Fitting a minibinder to the YopH chaperone SycH

A site that mixes exposed hydrophobic side chains with acidic loops poses a chemical problem: a binder must shield the greasy patches from water without burying unpaired charges. Such a site lies across the strands and neighbouring loops of SycH, the Yersinia chaperone for YopH.

Target sequence: MRTYSSLLEEFATELGLEEIETNELGHGAVTIDKIWVVHLAPINEKELVVFMRAGILTGQSQLYDILRKNLFSPHSGVIRCALDKDDHWLLWSQLNINDTSGTKLASVLTSLVDKAVTISCEPTMKKEDEDDDHRPSSSHLLV

Starting 65-residue minibinder: SPPEEYRAIKEEDLLKVFAPFVGNLLAIMGEKKKRRFKRKIRRLVKRYVKKHGKMPEGLDPKELN

A model of the two together, with the target as the first chain:
């Protein structure tokens, strides 16, 4: 039987930290590269949530792209994407404490940060290639 | 390259970084647990204000009613 406290000790070791301090609610947080903050919070006796805030929604195309990727997943630790009321992405994963390890939690943290970077660094990645009359070229996908 | 620098946030600074998310956390709780959570958050807020002279940024006081 694993405790939340022992899980955080394993996680801290995996990250090369002496410890991850928590408050009386069990909340803890880690900064990554001085940019990102990943939060941990136990939500009941068996589960925790790991989450972070990412960049602002860049447009409707991004919204649809992210919603299409929110399909069923057979694995725990799936990263889910939500918007807060200020249209910032909130990335999160819910994990069972007994089914997690320091290594798995570090992997989830890395996946959260990777997704946050992708979301936040693409505000103009959609090319505005609208030069031209090639809009029908997307129809080449019909063959 | 992968992330190179991790730093744990000290307990005394945790409320500052969690304050904007208190409403989100409350939304997933049942009513009894929500009341207990609010009581603990009020204690943390009181301690924060005593130490820093101001409310934590991002916390909507209405969420603690």
């Amino acid at each position: 039987m694993r405790t939340y406290s022992s899980l955080l000790e394993e996680f801290a070791t995996e990250l090369g930290l002496e410890e991850i301090e928590t408050n009386e609610l069990g909340h803890g947080a880690v900064t990554i590269d001085k940019i990102w903050v990943v939060h941990l919070a136990p939500i009941n006796e068996k589960e925790l949530v790991v989450f972070m805030r990412a960049g602002i929604l860049t447009g409707q195309s991004q919204l649809y792209d992210i919603l299409r990727k929110n399909l069923f997943s057979p694995h725990s630790g799936v990263i889910r994407c939500a918007l807060d009321k200020d249209d910032h992405w909130l990335l999160w994963s819910q994990l069972n404490i007994n089914d997690t390890s320091g290594t798995k939690l570090a992997s989830v943290l890395t996946s959260l940060v990777d997704k946050a970077v992708t979301i936040s660094c693409e505000p103009t990645m959609k090319k505005e290639d609208e030069d031209d009359d090639h809009r029908p070229s997307s129809s080449h996908l019909l063959v | 390259s992968p992330p190179e620098e991790y730093r744990a946030i000290k307990e005394e600074d945790l409320l500052k970084v969690f304050a904007p998310f208190v409403g989100n956390l409350l939304a997933i709780m049942g009513e009894k647990k929500k009341r207990r959570f609010k009581r603990k958050i009020r204690r943390l807020v009181k301690r924060y204000v005593k130490k820093h002279g101001k409310m934590p940024e991002g916390l909507d006081p209405k969420e603690l009613n």

All structures and effects described here come from computation, not from experiment. Each mutant is made from, and compared with, the best design so far, called the template. Residues belong to the binder unless identified as the target's. The binder meets the site with a short strand and two helices.

Tyr6→Gly in the strand, together with Glu11→His in the first helix, is predicted to be harmful. Tyr6 covers target Leu15, Leu17, Val30, Ile32 and Leu109, a patch that glycine hardly reaches. His11 keeps the backbone hydrogen bond to target Glu21 and removes a like-charge pairing, but loses target Thr22. Uncovering the hydrophobic patch is a plausible cause, although the replacements are not separated.

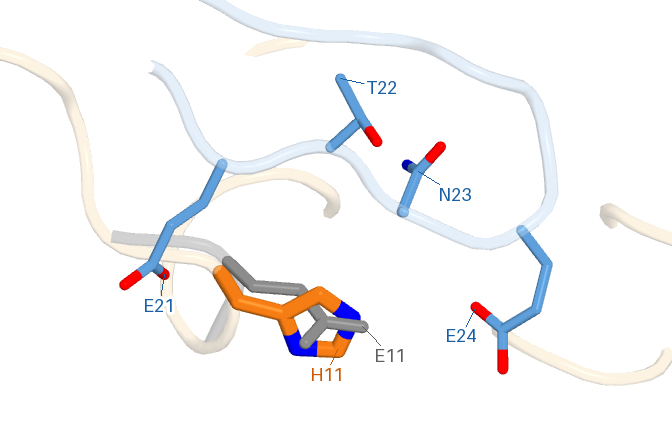
Glu11→His near target Glu21, Thr22 and Asn23, with the old side chain gray, the new one orange and target residues blue. Each close-up shows one of several predicted models, with close polar atoms joined by dashes; some don't hold up in repeat predictions, and the text doesn't count them.

Ile28→Trp in the first helix is predicted to be harmless. Isoleucine touches target Ile43, and the larger ring also reaches target Val49, Trp92 and Gln94. Wider contact does not automatically improve a design, and the template stays.

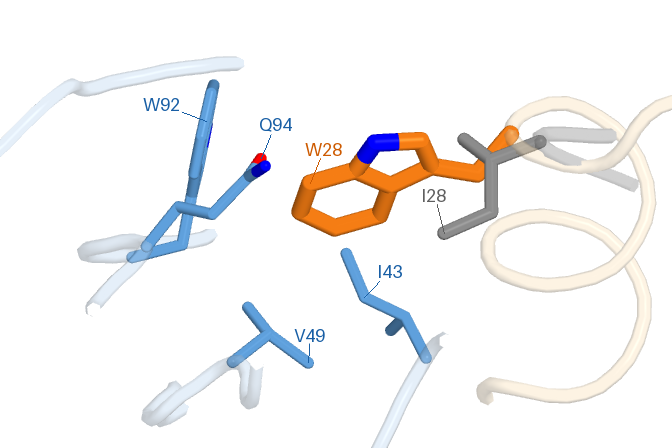
Ile28→Trp beside target Ile43, Val49, Trp92 and Gln94.

Pairing Glu5→Trp in the opening loop with Phe18→His in the first helix brings no predicted change. Trp5 preserves the backbone hydrogen bonds to target Asp33, which need no particular binder side chain. His18 remains against target His27, Gly28 and His39, though it gives up target Phe51.

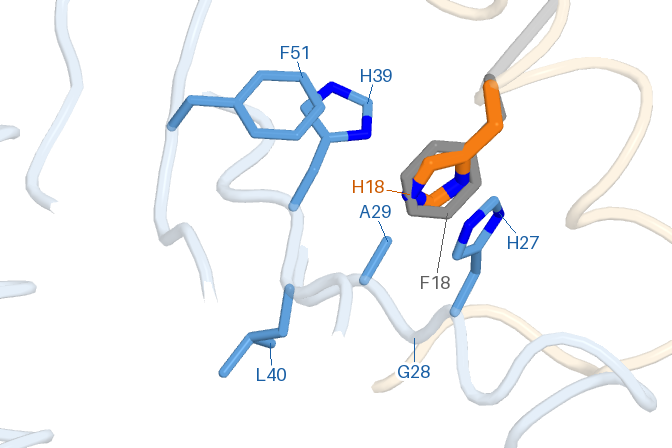
Phe18→His among target His27, Gly28, His39 and Phe51.

Leu25→Ser in the first helix with Phe37→Ile in the second gives a large predicted loss. In the template, binder Leu25 grazes target His27, Ala41 and Val49, while Phe37 rests on the target's own Leu25. The mutant cannot be placed reliably, so its contacts are unknown. Losing hydrophobic bulk might disturb either the interface or the binder's fold.

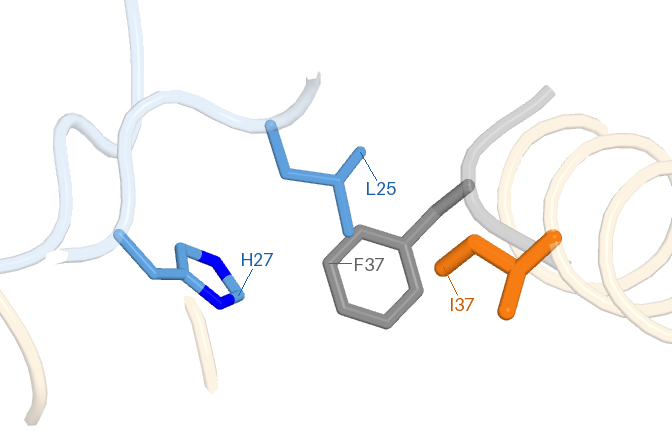
Phe37→Ile near target Leu25 and His27, with the mutant laid onto the template's pose.

Leu44→Tyr in the second helix is predicted to be harmful. Leucine lies against target Glu24, whereas tyrosine finds no lasting partner. A new salt bridge from Glu63 to target Lys85 does not compensate. The rigid ring probably fits this target loop poorly.

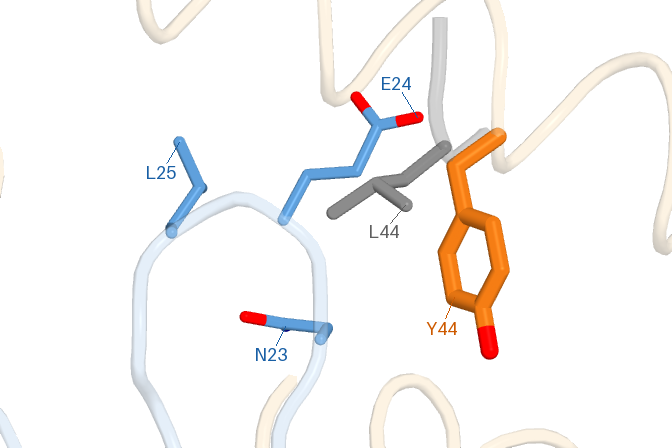
Leu44→Tyr beside target Asn23, Glu24 and Leu25.

One turn back along that helix, Lys40→Phe is predicted to be neutral. The ring keeps lysine's contact with target Leu25 and adds target Asn23 and Glu24. However, Glu11, Leu14 and Ile41 each lose some packing, which may cancel any benefit.

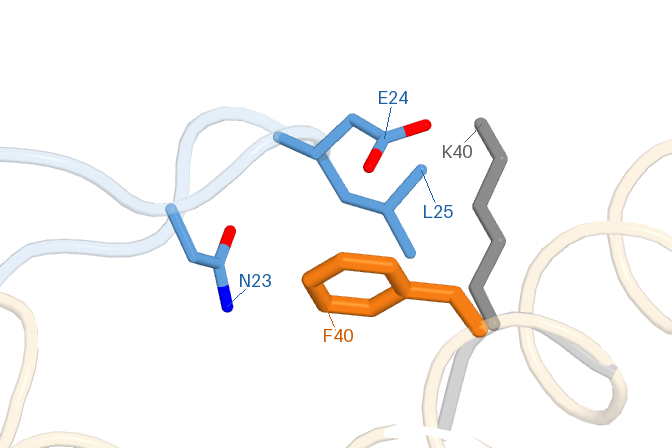
Lys40→Phe beside target Asn23, Glu24 and Leu25.

Tyr6→Val with Ile28→Leu gives a predicted gain, and this mutant becomes the template. Valine, a branched residue well suited to strands, retains target Leu15, Val30 and Ile32 while releasing target Leu17 and Leu109. Leu28 extends from target Ile43 to target Val49 and Trp92. This comparison alone cannot say which replacement matters.

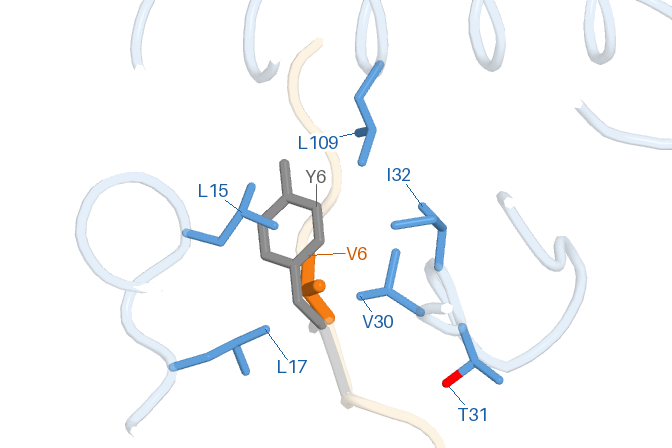
Tyr6→Val among target Leu15, Leu17, Val30, Ile32 and Leu109.

The reversal Val6→Tyr is predicted to be harmless. Tyrosine recovers target Leu17 and Leu109 without advantage, so Val6 stays. Since either residue serves, the preceding gain probably owes more to Leu28. Tryptophan reaches the same patch as Leu28 without a gain, suggesting that shape matters there as well as reach.

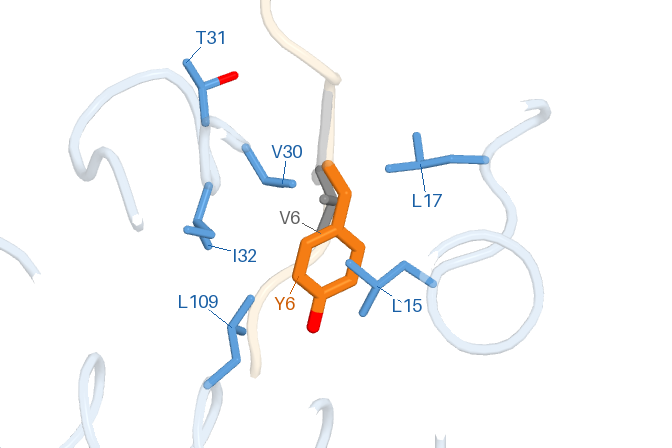
Val6→Tyr among target Leu15, Leu17, Val30, Ile32 and Leu109.

Arg43→Lys in the second helix leaves the prediction about level. Arginine's salt bridge to target Glu24 disappears, and lysine makes no persistent contact. Such bridges often contribute little when water competes for the charges.

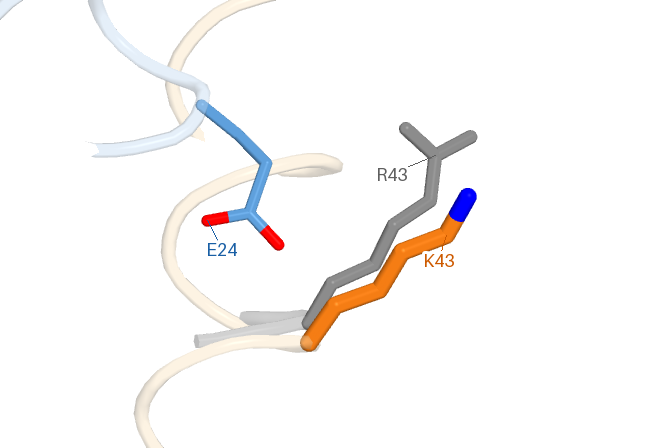
Arg43→Lys near target Glu24.

Phe21→Thr in the first helix and Arg47→Lys in the second are together predicted to be harmless. Threonine keeps target Phe51 and Arg53 but loses target His39 and Leu90, and Lys47 drops a salt bridge to target Glu24. New packing by Ile9, Val17 and Lys40 may make up the difference.

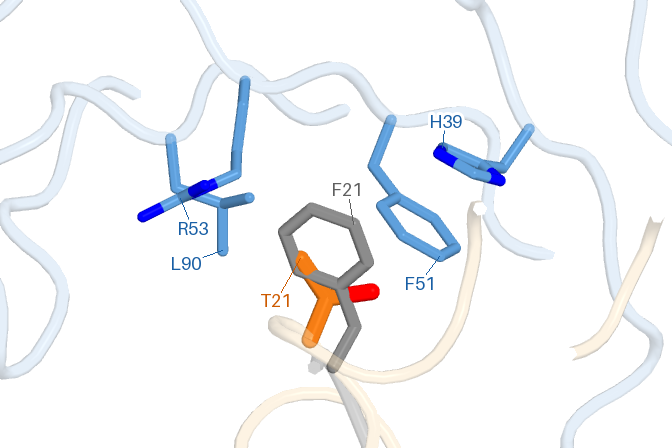
Phe21→Thr near target His39, Phe51, Arg53 and Leu90.

At the amino terminus, Ser1→Lys produces neither a predicted gain nor a loss. A backbone hydrogen bond to target Asp114 gives way to glancing contact with target Thr110 and Asp114. Chain ends are often mobile, which may explain the indifference.

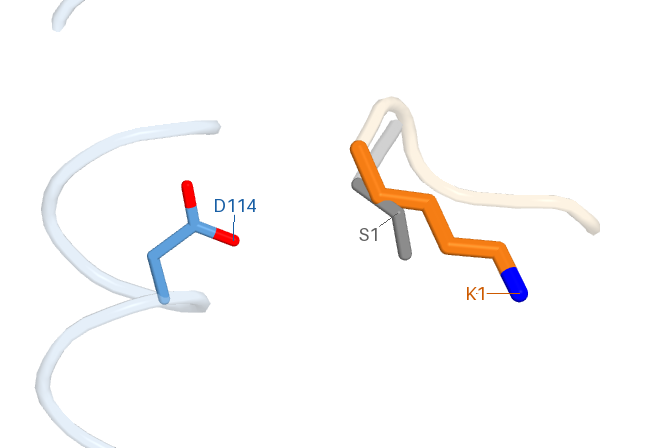
Ser1→Lys near target Asp114.

Combining Arg7→Gly in the strand with Leu44→Lys brings a predicted loss. Gly7 retains the backbone hydrogen bonds to target Thr31. Leu44, which in this template lies against target Asn23, Glu24 and Leu25, exchanges that packing for lysine's salt bridge to target Glu24. The charge pair may be a poor substitute, or glycine may loosen the strand.

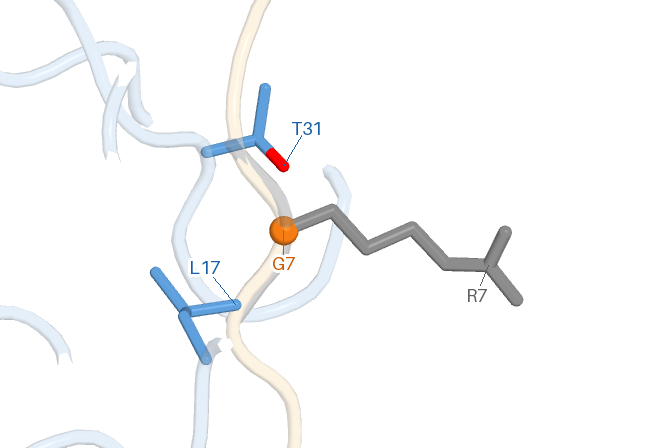
Arg7→Gly beside target Leu17 and Thr31.

Glu5→Asp with Leu44→Phe is predicted to be very harmful. Aspartate preserves the contacts with target Asp33 and Lys34. Phenylalanine keeps only target Asn23, and the bridge from Arg43 to target Glu24 breaks. Given the earlier tyrosine result, the ring at position 44 is the likelier cause.

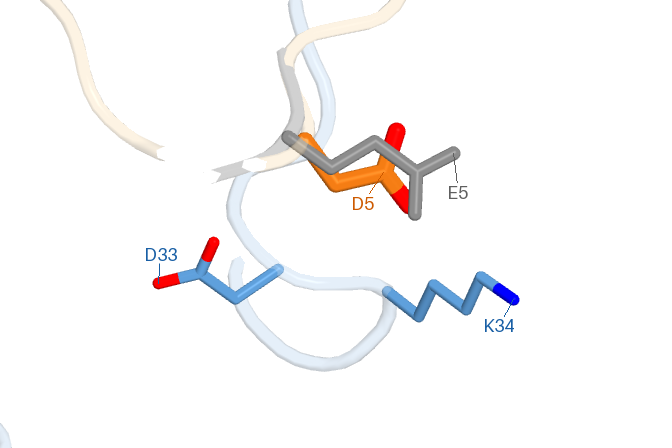
Glu5→Asp beside target Asp33 and Lys34.

For Ile9→Met, just after the strand, combined with Glu11→Arg, the prediction is essentially unchanged. Methionine keeps the backbone pairing with target Ala29 and trades target Thr31 for target Val37. Arginine removes the like-charge pairing with target Glu21 and hydrogen-bonds to the backbone of target Thr22. The contacts do not explain why this brings no advantage.

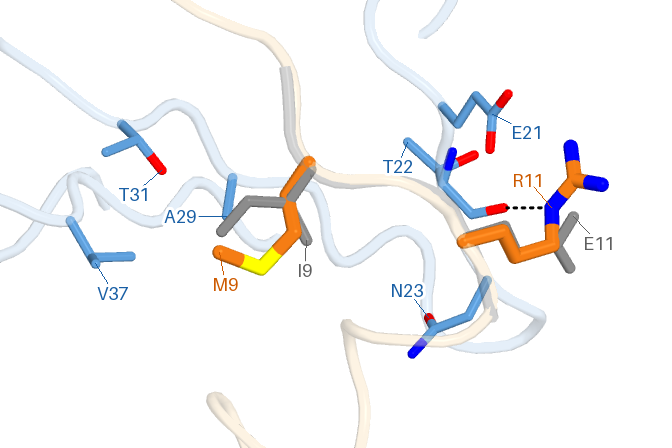
Ile9→Met and Glu11→Arg near target Glu21, Thr22, Ala29, Thr31 and Val37.

Ile41→Leu in the second helix is predicted to be helpful and is carried forward. Both isomers touch target Leu25, and the only other contact change is that Leu44 loses target Glu24. Contacts therefore offer little explanation. Leucine's stronger preference for helices, or its different branching, may improve the fit.

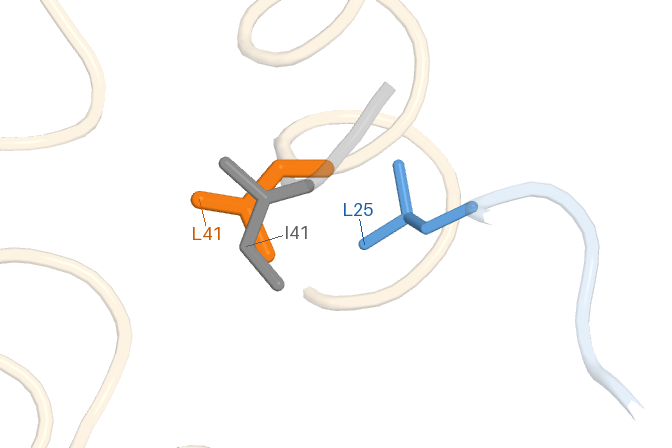
Ile41→Leu beside target Leu25.

The charge reversal Glu5→Arg is predicted to be harmless. Arginine maintains the backbone pairing with target Asp33 and forms a salt bridge to it, but loses another hydrogen bond there and the packing against target Lys34. The exchange appears roughly even.

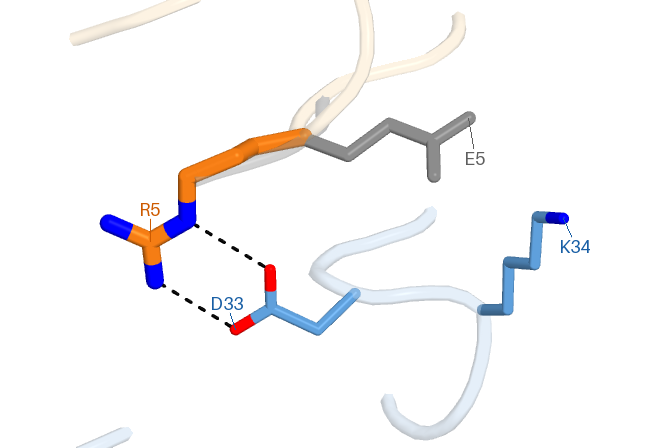
Glu5→Arg beside target Asp33 and Lys34.

Glu5→Asp with Lys10→Leu, in the loops flanking the strand, makes no appreciable predicted difference. Asp5 again preserves glutamate's contacts, and either residue at position 10 only brushes target Glu21. This tolerance of Asp5 strengthens the case against Phe44 in the earlier pair.

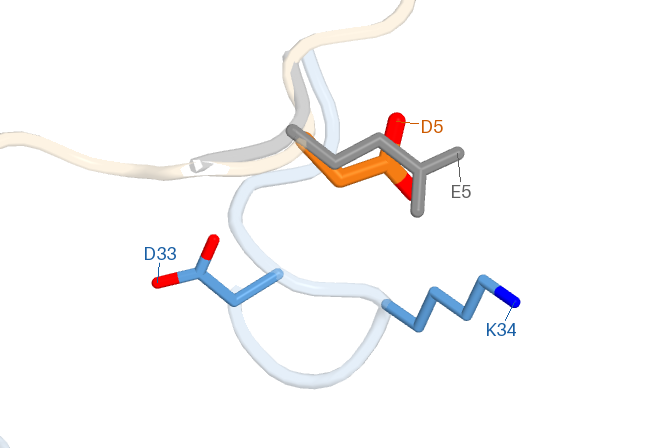
Glu5→Asp near target Asp33 and Lys34.

Glu11→Gly and Leu14→Gln, both in the first helix, produce a large predicted loss. Glycine gives up the backbone hydrogen bond to target Glu21 and the packing along target Glu21, Thr22 and Asn23. Glutamine hydrogen-bonds to that loop's backbone but abandons leucine's contacts with target Gly28 and Ala29. A polar group in a nonpolar seat and a helix-weakening glycine could both contribute.

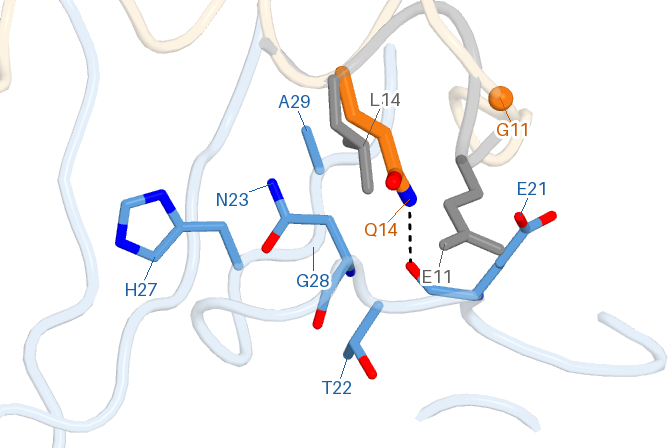
Leu14→Gln and Glu11→Gly near target Glu21, Thr22, Asn23, Gly28 and Ala29.

Leu25→Val in the binder's first helix is predicted to be helpful and enters the template. Leucine here touches target Ala41 and Phe51, and valine keeps only the latter. Meanwhile Met29 gains target Ile43, and Lys40 loses target Leu25. A smaller side chain that remains hydrophobic may let the helix settle better against the target's strands.

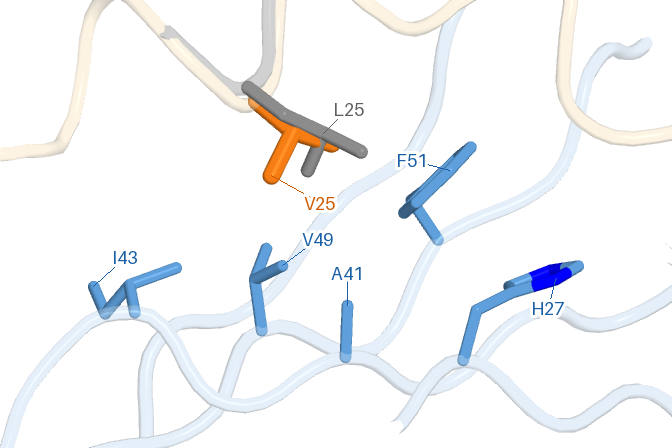
Binder Leu25→Val near target Ala41, Ile43, Val49 and Phe51.

The best design overall carries Tyr6→Val, Leu25→Val, Ile28→Leu and Ile41→Leu. It shows a large predicted gain over the start, and its interface is modelled with confidence.

Final sequence: SPPEEVRAIKEEDLLKVFAPFVGNVLALMGEKKKRRFKRKLRRLVKRYVKKHGKMPEGLDPKELN

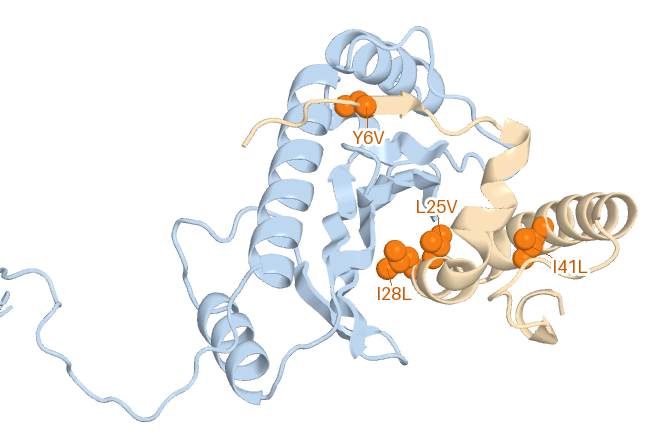
The final complex, with the target pale blue, the binder pale orange and side chains that differ from the start as orange spheres.

Against SycH, the predictions favor a binder whose backbone at positions 5, 7 and 9 pairs with target Asp33, Thr31 and Ala29, with valine or tyrosine at position 6 covering target Leu15, Val30 and Ile32. In the first helix they favor valine at 25 against target Phe51 and leucine at 28 against target Ile43, Val49 and Trp92. Leu14, Val17, Phe18 and Phe21 complete that hydrophobic face, although His18 and Thr21 are tolerated in paired replacements. In the second helix they favor leucines at 41 and 44, which join Phe37 around target Leu25.

The predictions disfavor aromatic rings at 44. On the weaker evidence of paired replacements, they also caution against glycine at 6, 7 or 11, polar residues at 14, 25 or 44, and isoleucine at 37. Adding bulk or adjusting peripheral charges brings little predicted benefit, and the gains come with modest changes in the shape of hydrophobic side chains.